# Reading a nanobody interface on a bacterial carrier domain, one replacement at a time

Target, a carrier domain-containing protein from Bacteroidota: MDTIKEFIDKIVEALEITDFDLLPETSFRDFPNWSSMNALILIAMFETEYDVTLTGETLRNCNTVQDLYDLLPKE
Starting nanobody: QVQLQESGGGLVQAGGSLRLSCAASGRTSRILIMGWFRQAPGKEREFVAAILWRRPVSYDADSVKGRFAISRDNAKNTVYLQMNSLKPEDTAVYYCAARVKRPHPSEGLAYFYWGQGTQVTVSS

Here is the predicted structure of the unmutated complex.
């Protein structure tokens, strides 16, 4: 049961983001060097860190870091 | 900790097909993603296709969509890139890559490992 801060820290680490502030309202497609590989890295992170299957369709329907966080199971 | 060995490259005429293979060995249980990149002379290395290790979710570059298909064989720890309807602009060195979960938290979440590359040449 990660807090949103802990979730953001994992995204930052997984995508190797530097020199860019991530906030819950940040659009993740605005990250520097966003690419199809980053999408696959996020999908893999959800599976390994949270045991959540994130489909490409679900990811395409998300825009912000908060949208991604809201996909995690509550409780 | 993971070694990657590419095979299947070669010379083929436009419109033809090739299948690339990349066999992974070593600590393969930590592999998260496997995929293919390519680099043509004088150009930067570009993403071609990748697939998750645990389930059949894949992405491919727009330039190869509908022509290339990535797949995997769990029993052989191998990923394949089926390349159909090849064009001269597909000529490049194709590199296998694997994103592997780190063994220690202090080293970040994952590493990339790269193969040595295999040449694909498509003649017009």
């Amino acid at each position: 049961m990660d807090t949103i801060k802990e979730f953001i820290d994992k995204i930052v680490e997984a995508l190797e983001i530097t020199d860019f502030d991530l906030l819950p309202e940040t659009s993740f497609r605005d990250f520097p060097n966003w690419s199809s590989m980053n999408a696959l890295i996020l999908i893999a992170m959800f599976e390994t860190e949270y045991d959540v299957t994130l489909t490409g369709e679900t990811l395409r329907n998300c825009n912000t870091v908060q949208d991604l966080y809201d996909l995690l199971p509550k409780e | 900790q993971v070694q990657l060995q590419e095979s299947g490259g070669g010379l083929v005429q436009a419109g033809g097909s090739l299948r690339l293979s990349c066999a992974a060995s070593g600590r393969t249980s930590r592999i998260l993603i496997m995929g293919w990149f390519r680099q043509a002379p004088g150009k930067e290395r570009e993403f071609v296709a990748a697939i998750l290790w645990r389930r059949p979710v894949s992405y491919d570059a727009d330039s190869v969509k509908g022509r290339f298909a990535i797949s995997r064989d769990n029993a052989k720890n191998t990923v394949y890139l089926q390349m159909n309807s090849l064009k001269p602009e597909d000529t490049a060195v194709y590199y296998c890559a694997a994103r592997v979960k780190r063994p220690h938290p202090s080293e970040g979440l994952a590493y990339f490992y790269w193969g040595q590359g295999t040449q694909v040449t498509v003649s017009s």

The site lies mostly on the target's helices. Its middle is greasy (M37, L40, I41, A44), with acidic E13, E47 and E49 around it, K10 near E13, and a short loop at T53 and L54. In the starting design, I33 and L32 from CDR1, L52, R55 and Y59 from CDR2, and R99, L109 and F112 from CDR3 all touched it, helped by framework F47.

Everything below, structures and outcomes alike, is a structure prediction model's opinion of the interface; nothing was measured at the bench. Numbering runs straight along each chain. The reference is the best design so far, at first the starting one, and each design changed only the reference of its moment.

## 1. L52G/G108Y

L52, in CDR2, packed on the target's A44. G108, in CDR3, only grazed the target's E13. The first replacement removed a side chain and the second added a large aromatic one.

The binder bearing L52G/G108Y was predicted to stick to the target worse than the reference, which stayed as it was. The model could not place this design reliably, so there are no new contacts to read. Losing leucine's greasy contact may have hurt, but the pair can't be separated.

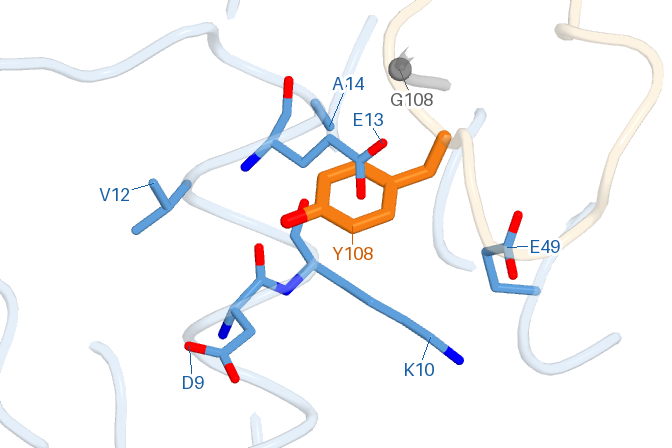
G108Y laid onto the earlier design's pose, near the target's E13, A14 and K10 (old side chain gray, new one orange, target residues blue). Here and below, any dashes link polar atoms that lie close in one sampled model; only those that persist from model to model count as bonds in the text.

## 2. R55G/L109Q

R55, in CDR2, formed a salt bridge with the target's E47, packed on E47 and T53, and used its side chain to hydrogen-bond the backbone of L54. L109, in CDR3, packed on the target's E13 and A14, while its own backbone hydrogen-bonded E13.

Relative to the reference, R55G/L109Q made the predicted interaction with the target weaker, so neither replacement was kept. No trustworthy pose came back. Glycine cannot supply arginine's charge, which is a likely part of the loss, though glutamine at 109 may share the blame.

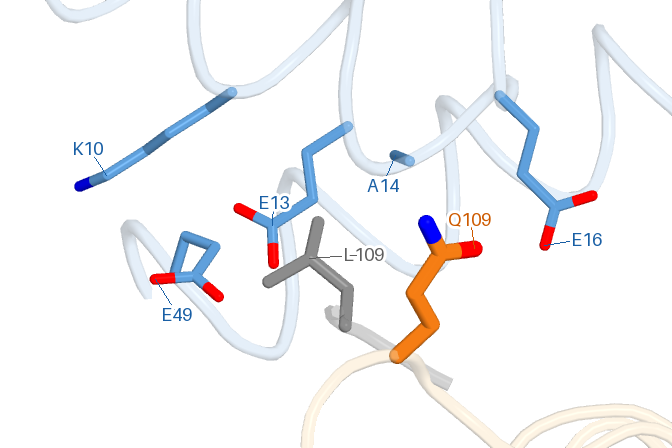
L109Q beside the target's K10, E13, A14, E16 and E49.

## 3. L52Y/L109Y

Here both leucines became tyrosine: L52, which packed on the target's A44, and L109, with its packing on E13 and A14 and its backbone bond to E13.

It was through L52Y/L109Y that the binder was modified, and its predicted affinity for the target fell. The reference stood. The interface was again left unresolved. Tyrosine is bulkier and more polar than leucine, and one or both sites may not have had room for it.

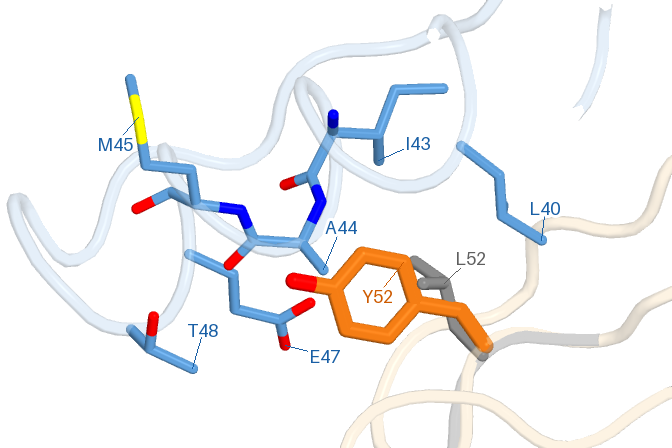
L52Y laid onto the earlier design's pose, near the target's L40, I43, A44, M45, E47 and T48.

## 4. A50P/R55F

A50, at the start of CDR2, brushed the target's M37 and L40. R55 was the arginine bridging to E47 and bonding the L54 backbone. The replacements were a rigid proline and an uncharged aromatic.

Binding verdict, A50P/R55F in the binder: worsened, by the model's estimate, and the reference carried on unchanged. The new contacts could not be assigned. Phenylalanine is large enough to pack but cannot pair with an acid, which probably counted against it beside E47; proline's share is unknown.

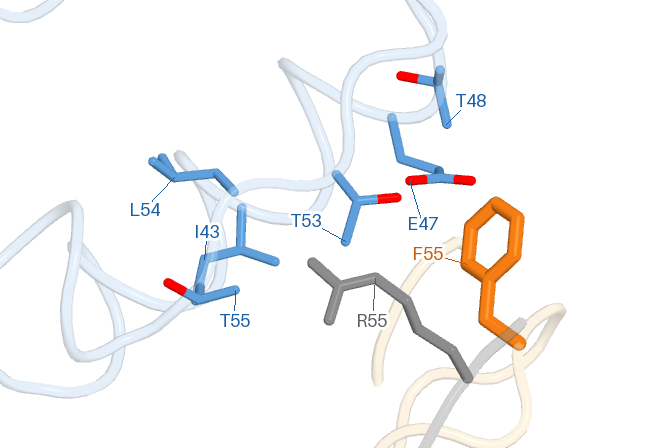
R55F near the target's E47, T53 and L54, with I43, T48 and T55 also drawn.

## 5. I33T/L109V

I33, in CDR1, sat on the greasy middle of the site, packing on the target's L40, I41 and A44. L109 made its usual contacts with E13 and A14. Both replacements were smaller, and threonine was also more polar.

The model suggested that I33T/L109V left affinity for the target lower than before, and the reference was retained. It gave no dependable pose. A polar group facing a greasy patch is a plausible cause, but this pair does not isolate it.

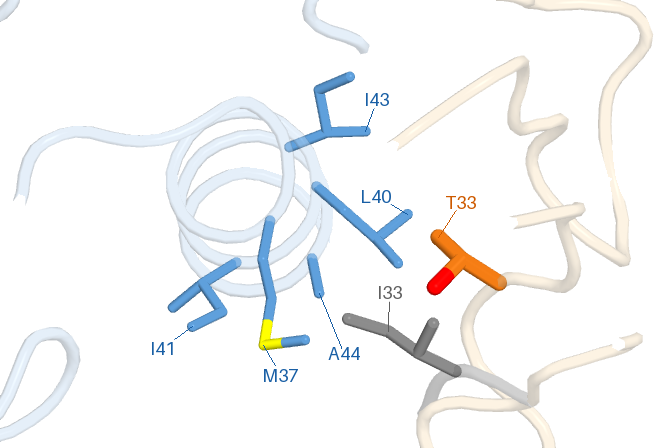
I33T facing the target's M37, L40, I41, I43 and A44.

## 6. L109R/A110K

This design put two positive charges side by side in CDR3. L109 had its packing and backbone bond at E13; A110 had no steady contact with the target.

After L109R/A110K, the predicted affinity for the target was about the same, and the reference was not replaced. R109 merely brushed the target's E16, and K110 touched nothing steadily. L32 took over packing on A44 from L52. Positive charge near E13 and E16 may have offset the lost leucine contacts.

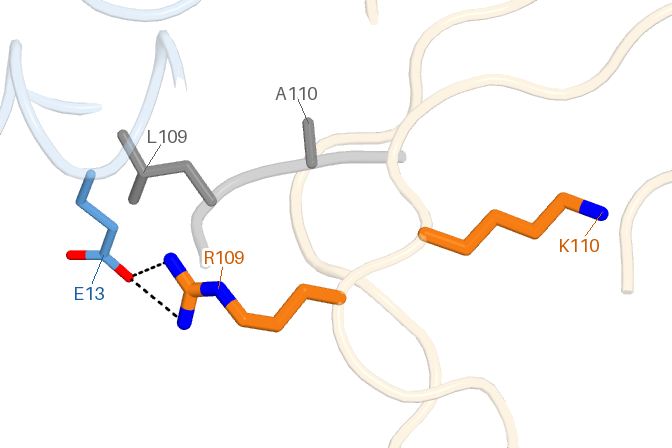
L109R and A110K, with the old binder laid onto the new pose, near the target's E13.

## 7. L109I

The same leucine was replaced alone, this time by an isomer: equally greasy, but branched closer to the backbone.

The binder bearing L109I was predicted to stick to the target about as well as the reference, which remained in place. Yet I109 kept no steady contact with the target. The contacts don't explain why so little changed.

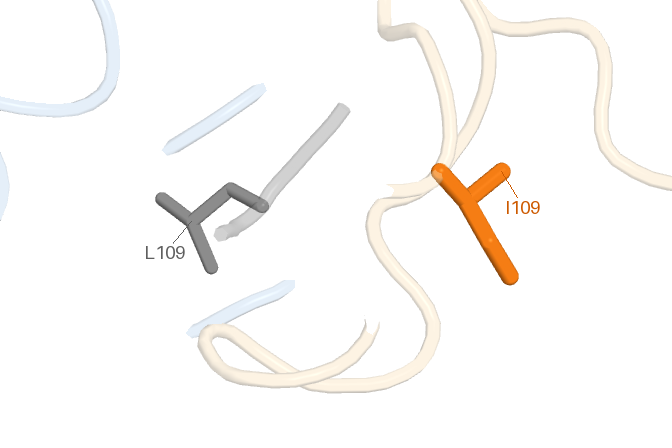
L109I, with the old binder laid onto the new pose; no target residue is close enough to be drawn.

## 8. F112Y

F112, near the end of CDR3, packed on the target's M37. Tyrosine keeps the ring and adds a hydroxyl.

Relative to the reference, F112Y made the predicted interaction with the target much stronger, and this design became the new reference. Y112 itself made only light contact with the target's E16, M37 and I41. Elsewhere, R102 gained a salt bridge with E49, despite sitting near the like-charged K10. L32 now packed on A44 in place of L52, and R55 no longer packed on E47. Tyrosine's mix of ring and polar group may suit a spot with both greasy and charged neighbors.

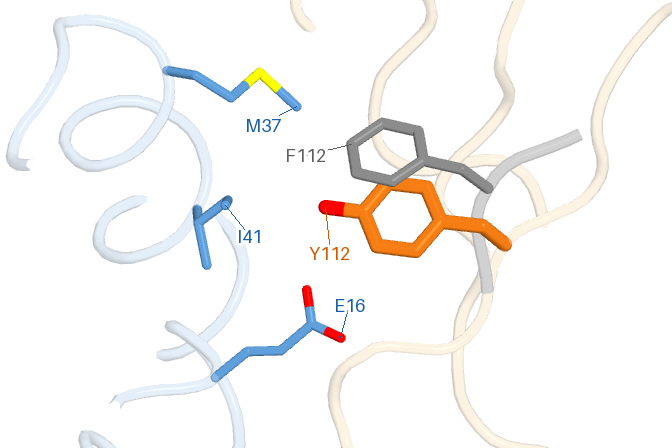
F112Y near the target's E16, M37 and I41.

## 9. Y59D/G108Q

In the new reference, Y59 of CDR2 packed on the target's S36, A39 and L40, and G108 grazed E13. Both replacements were polar, and aspartate brought a negative charge.

It was through Y59D/G108Q that the binder was modified, and its predicted affinity for the target held about steady. The reference stayed. D59 hydrogen-bonded and packed on S36, while Q108 packed on E13. These polar contacts may have made up for the lost aromatic packing.

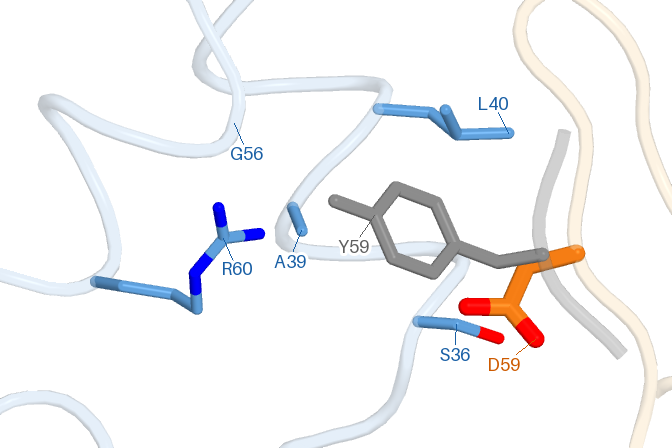
Y59D near the target's S36, A39, L40, G56 and R60.

## 10. I33L/Y59Q

I33 now packed on the target's M37, L40, I41 and A44, and Y59 on S36, A39 and L40. One replacement reshaped a greasy side chain; the other swapped an aromatic for an amide.

Binding verdict, I33L/Y59Q in the binder: worsened, as modelled, so the reference kept both original residues. L33 held only L40 and I41, and Q59 only S36 and L40. R102 also lost its bridge to E49. The thinner packing fits the decline, without showing which replacement mattered more.

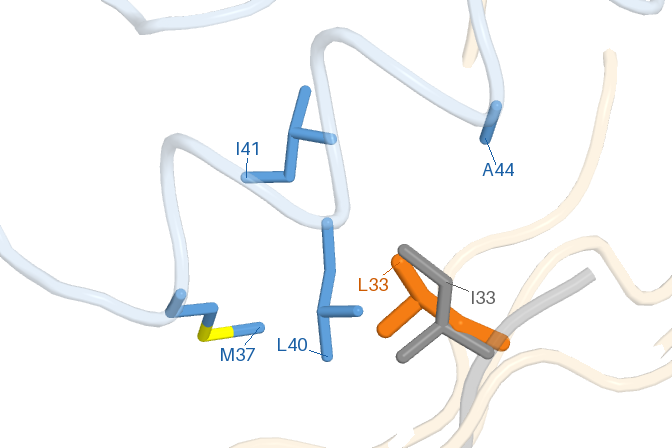
I33L against the target's M37, L40, I41 and A44.

## 11. L109I

This replacement returned, now alongside Y112. In this reference L109 packed on the target's K10, E13, A14, M45 and E49, and its backbone bonded E13.

The model suggested that L109I left affinity for the target far lower than before, and leucine was kept. No reliable pose emerged. L109 had more packing to lose here than in the starting design, which may be why the same replacement now cost so much.

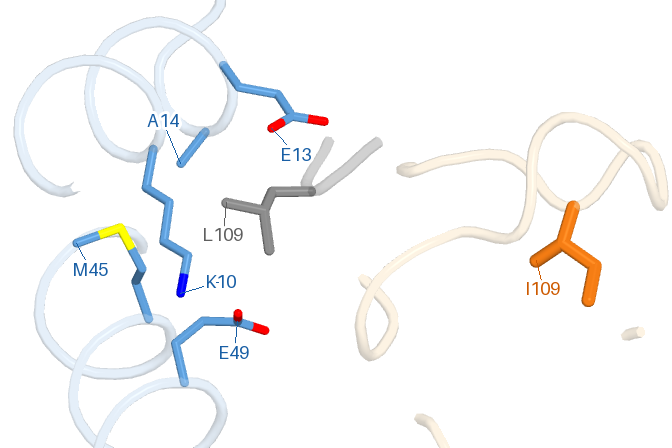
L109I laid onto the earlier design's pose, near the target's K10, E13, A14, M45 and E49.

## 12. P105R

P105, in CDR3, had no steady contact with the target. Arginine offered reach and positive charge.

After P105R, the predicted affinity for the target was lower, and the reference kept its proline. R105 only skimmed the target's E13. R102 gained a salt bridge with E13, but the backbone bond from L109 to E13 disappeared. The crowd of positive charge around E13 may have disturbed that bond.

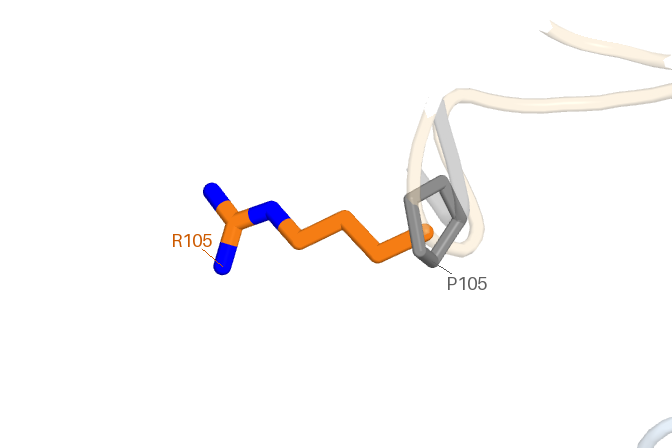
P105R, with the old binder laid onto the new pose; no target residue is close enough to be drawn.

## 13. Y59S/R99N

Y59 packed on the target's S36, A39 and L40. R99, in CDR3, packed on I41 and used its side chain to hydrogen-bond the backbone of A14. Both replacements were smaller and polar.

The binder bearing Y59S/R99N was predicted to stick to the target worse than the reference, which was left alone. S59 hydrogen-bonded S36 and still packed on S36 and L40, but N99 had no steady contact. R102 lost its bridge to E49 as well. Asparagine was probably too short to replace arginine's contacts, though the pair leaves this open.

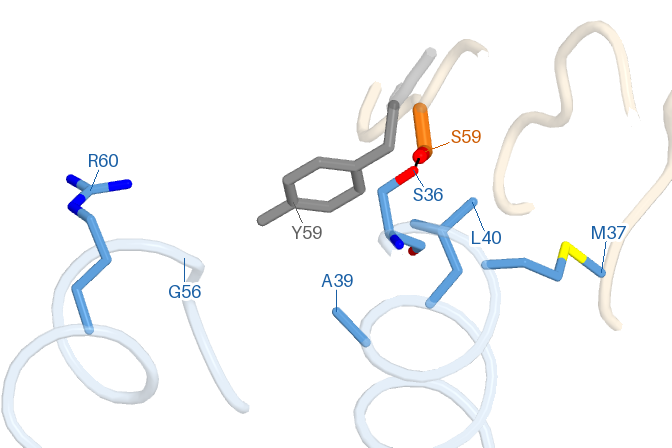
Y59S near the target's S36, M37, A39, L40, G56 and R60.

## 14. R99K

R99 was then replaced alone by lysine, which keeps the positive charge.

Relative to the reference, R99K made the predicted interaction with the target far weaker, so arginine stayed. K99 still packed on I41 but lost the hydrogen bond to the backbone of A14, and L32 lost its packing on A44 and T48. Charge alone evidently did not stand in for arginine in this model.

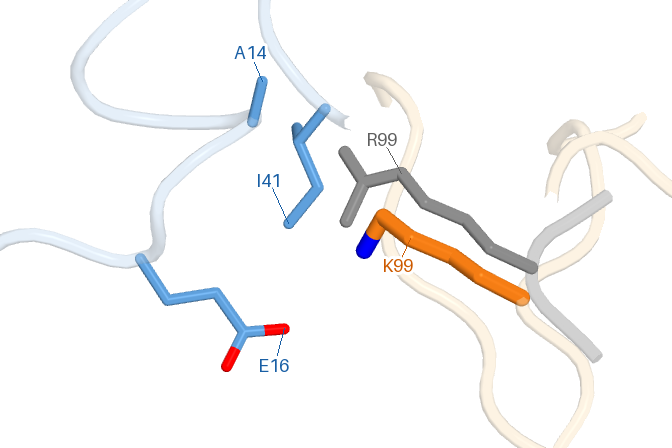
R99K near the target's A14, E16 and I41.

## 15. R99W/P105R

This design exchanged R99's hydrogen bond and packing for a large aromatic, and put arginine at 105 again, where proline had no steady contact.

It was through R99W/P105R that the binder was modified, and its predicted affinity for the target rose. Both replacements entered the new reference. W99 packed on A14 and I41. R105 now formed salt bridges with E13 and E49, though close to K10, while R102 gave up its bridge to E49. P105R alone had done worse, so the gain depended on W99, either directly or by letting R105 work.

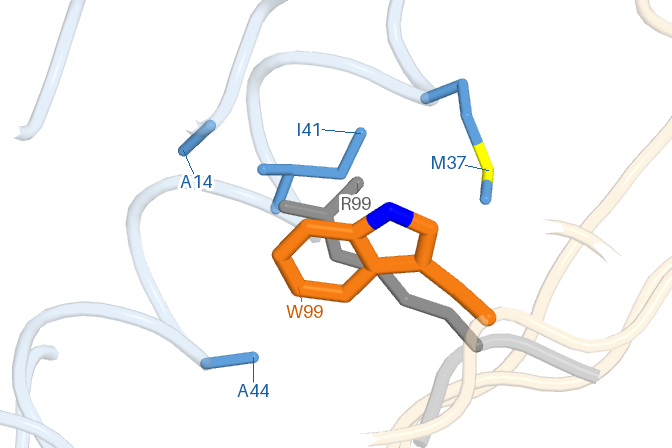
R99W near the target's A14, M37, I41 and A44.

## 16. L32I

L32, in CDR1, packed on the target's T48. Isoleucine is the same size and just as greasy, but differently branched.

Binding verdict, L32I in the binder: much worsened, in the model's view, and leucine remained in the reference. I32 actually packed on both A44 and T48. However, L52 lost A44 and W99 lost A14. The altered shape may have shifted its neighbors, but the contacts only partly account for so large a drop.

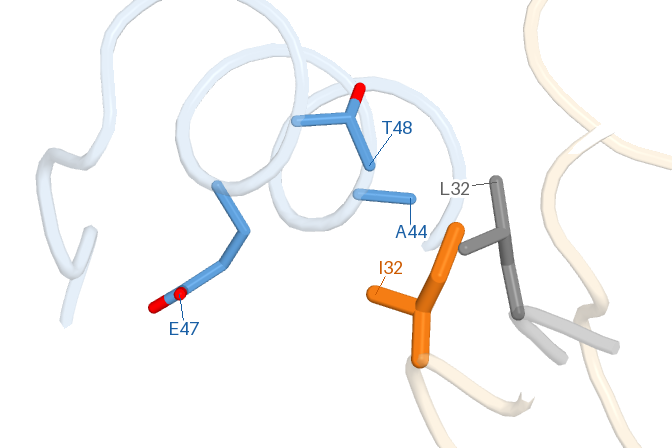
L32I near the target's A44, E47 and T48.

## 17. I33T

I33 packed on the target's M37, L40, I41 and A44. Threonine was now tried there by itself.

The model suggested that I33T left affinity for the target far lower than before; the reference kept isoleucine. T33 packed only on L40, and R105 no longer packed on E49. A smaller, more polar side chain seems a poor match for this greasy patch.

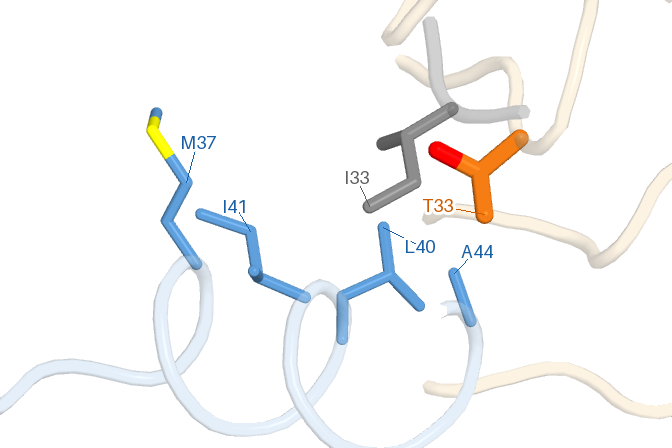
I33T against the target's M37, L40, I41 and A44.

## 18. P56D

P56, in CDR2, had no steady contact with the target. Aspartate introduced a negative charge.

After P56D, the predicted affinity for the target was about the same, and the reference did not change. D56 made no steady contact either, which fits the small effect.

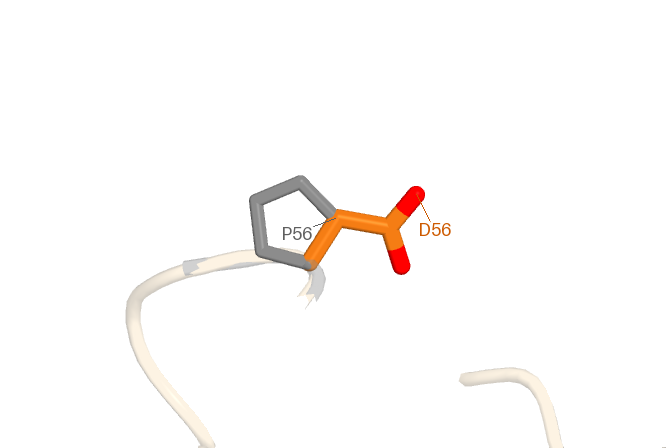
P56D; no target residue is close enough to be drawn.

## 19. Y112N

Y112 now packed on the target's M37. Asparagine is polar and has no ring.

The binder bearing Y112N was predicted to stick to the target far worse than the reference, which kept its tyrosine. N112 had no steady contact. W99 moved onto M37 but lost A14, and I33 and L32 lost contacts too. The missing aromatic ring is the likeliest reason.

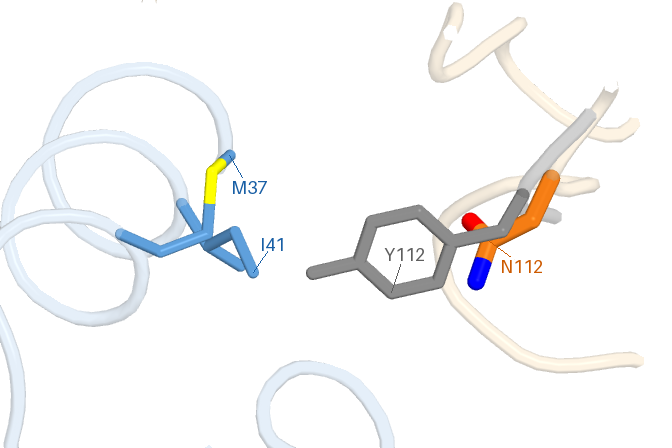
Y112N near the target's M37 and I41.

## The design that came out on top

The best design overall was the one from section 15, carrying F112Y, R99W and P105R. It was predicted to bind far better than the starting design, with moderate confidence in its interface.

Final nanobody: QVQLQESGGGLVQAGGSLRLSCAASGRTSRILIMGWFRQAPGKEREFVAAILWRRPVSYDADSVKGRFAISRDNAKNTVYLQMNSLKPEDTAVYYCAAWVKRPHRSEGLAYYYWGQGTQVTVSS

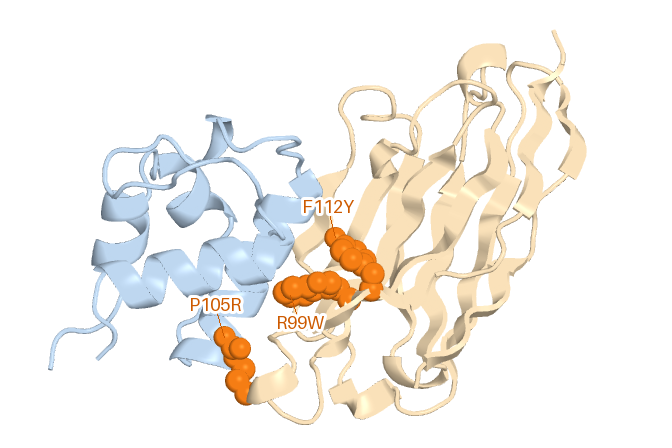
The whole final complex, target pale blue and binder pale orange, with the side chains that differ from the start as orange spheres.

## What this target wants from a binder

The predictions favor a greasy core ringed by well-placed charge. At 33, keep isoleucine over the target's M37, L40, I41 and A44; threonine alone was costly. At 32, keep leucine, since even isoleucine fared badly. At 112, an aromatic is favored, tyrosine above phenylalanine, with asparagine poor.

Leucine at 109 is the safest choice, but its importance depended on context: isoleucine was tolerated early and very costly later. Leucine at 52 and arginine at 55, which faces E47, also look worth keeping, though they were only ever replaced in pairs.

At 99, tryptophan worked together with R105, while lysine alone failed. Arginine at 105 can reach E13 and E49, but was favored only alongside W99. Position 59 looks more forgiving, though it too was tested only in pairs.

Avoid polar replacements over the greasy center, avoid assuming that similar side chains are interchangeable, and recheck old replacements whenever the reference changes.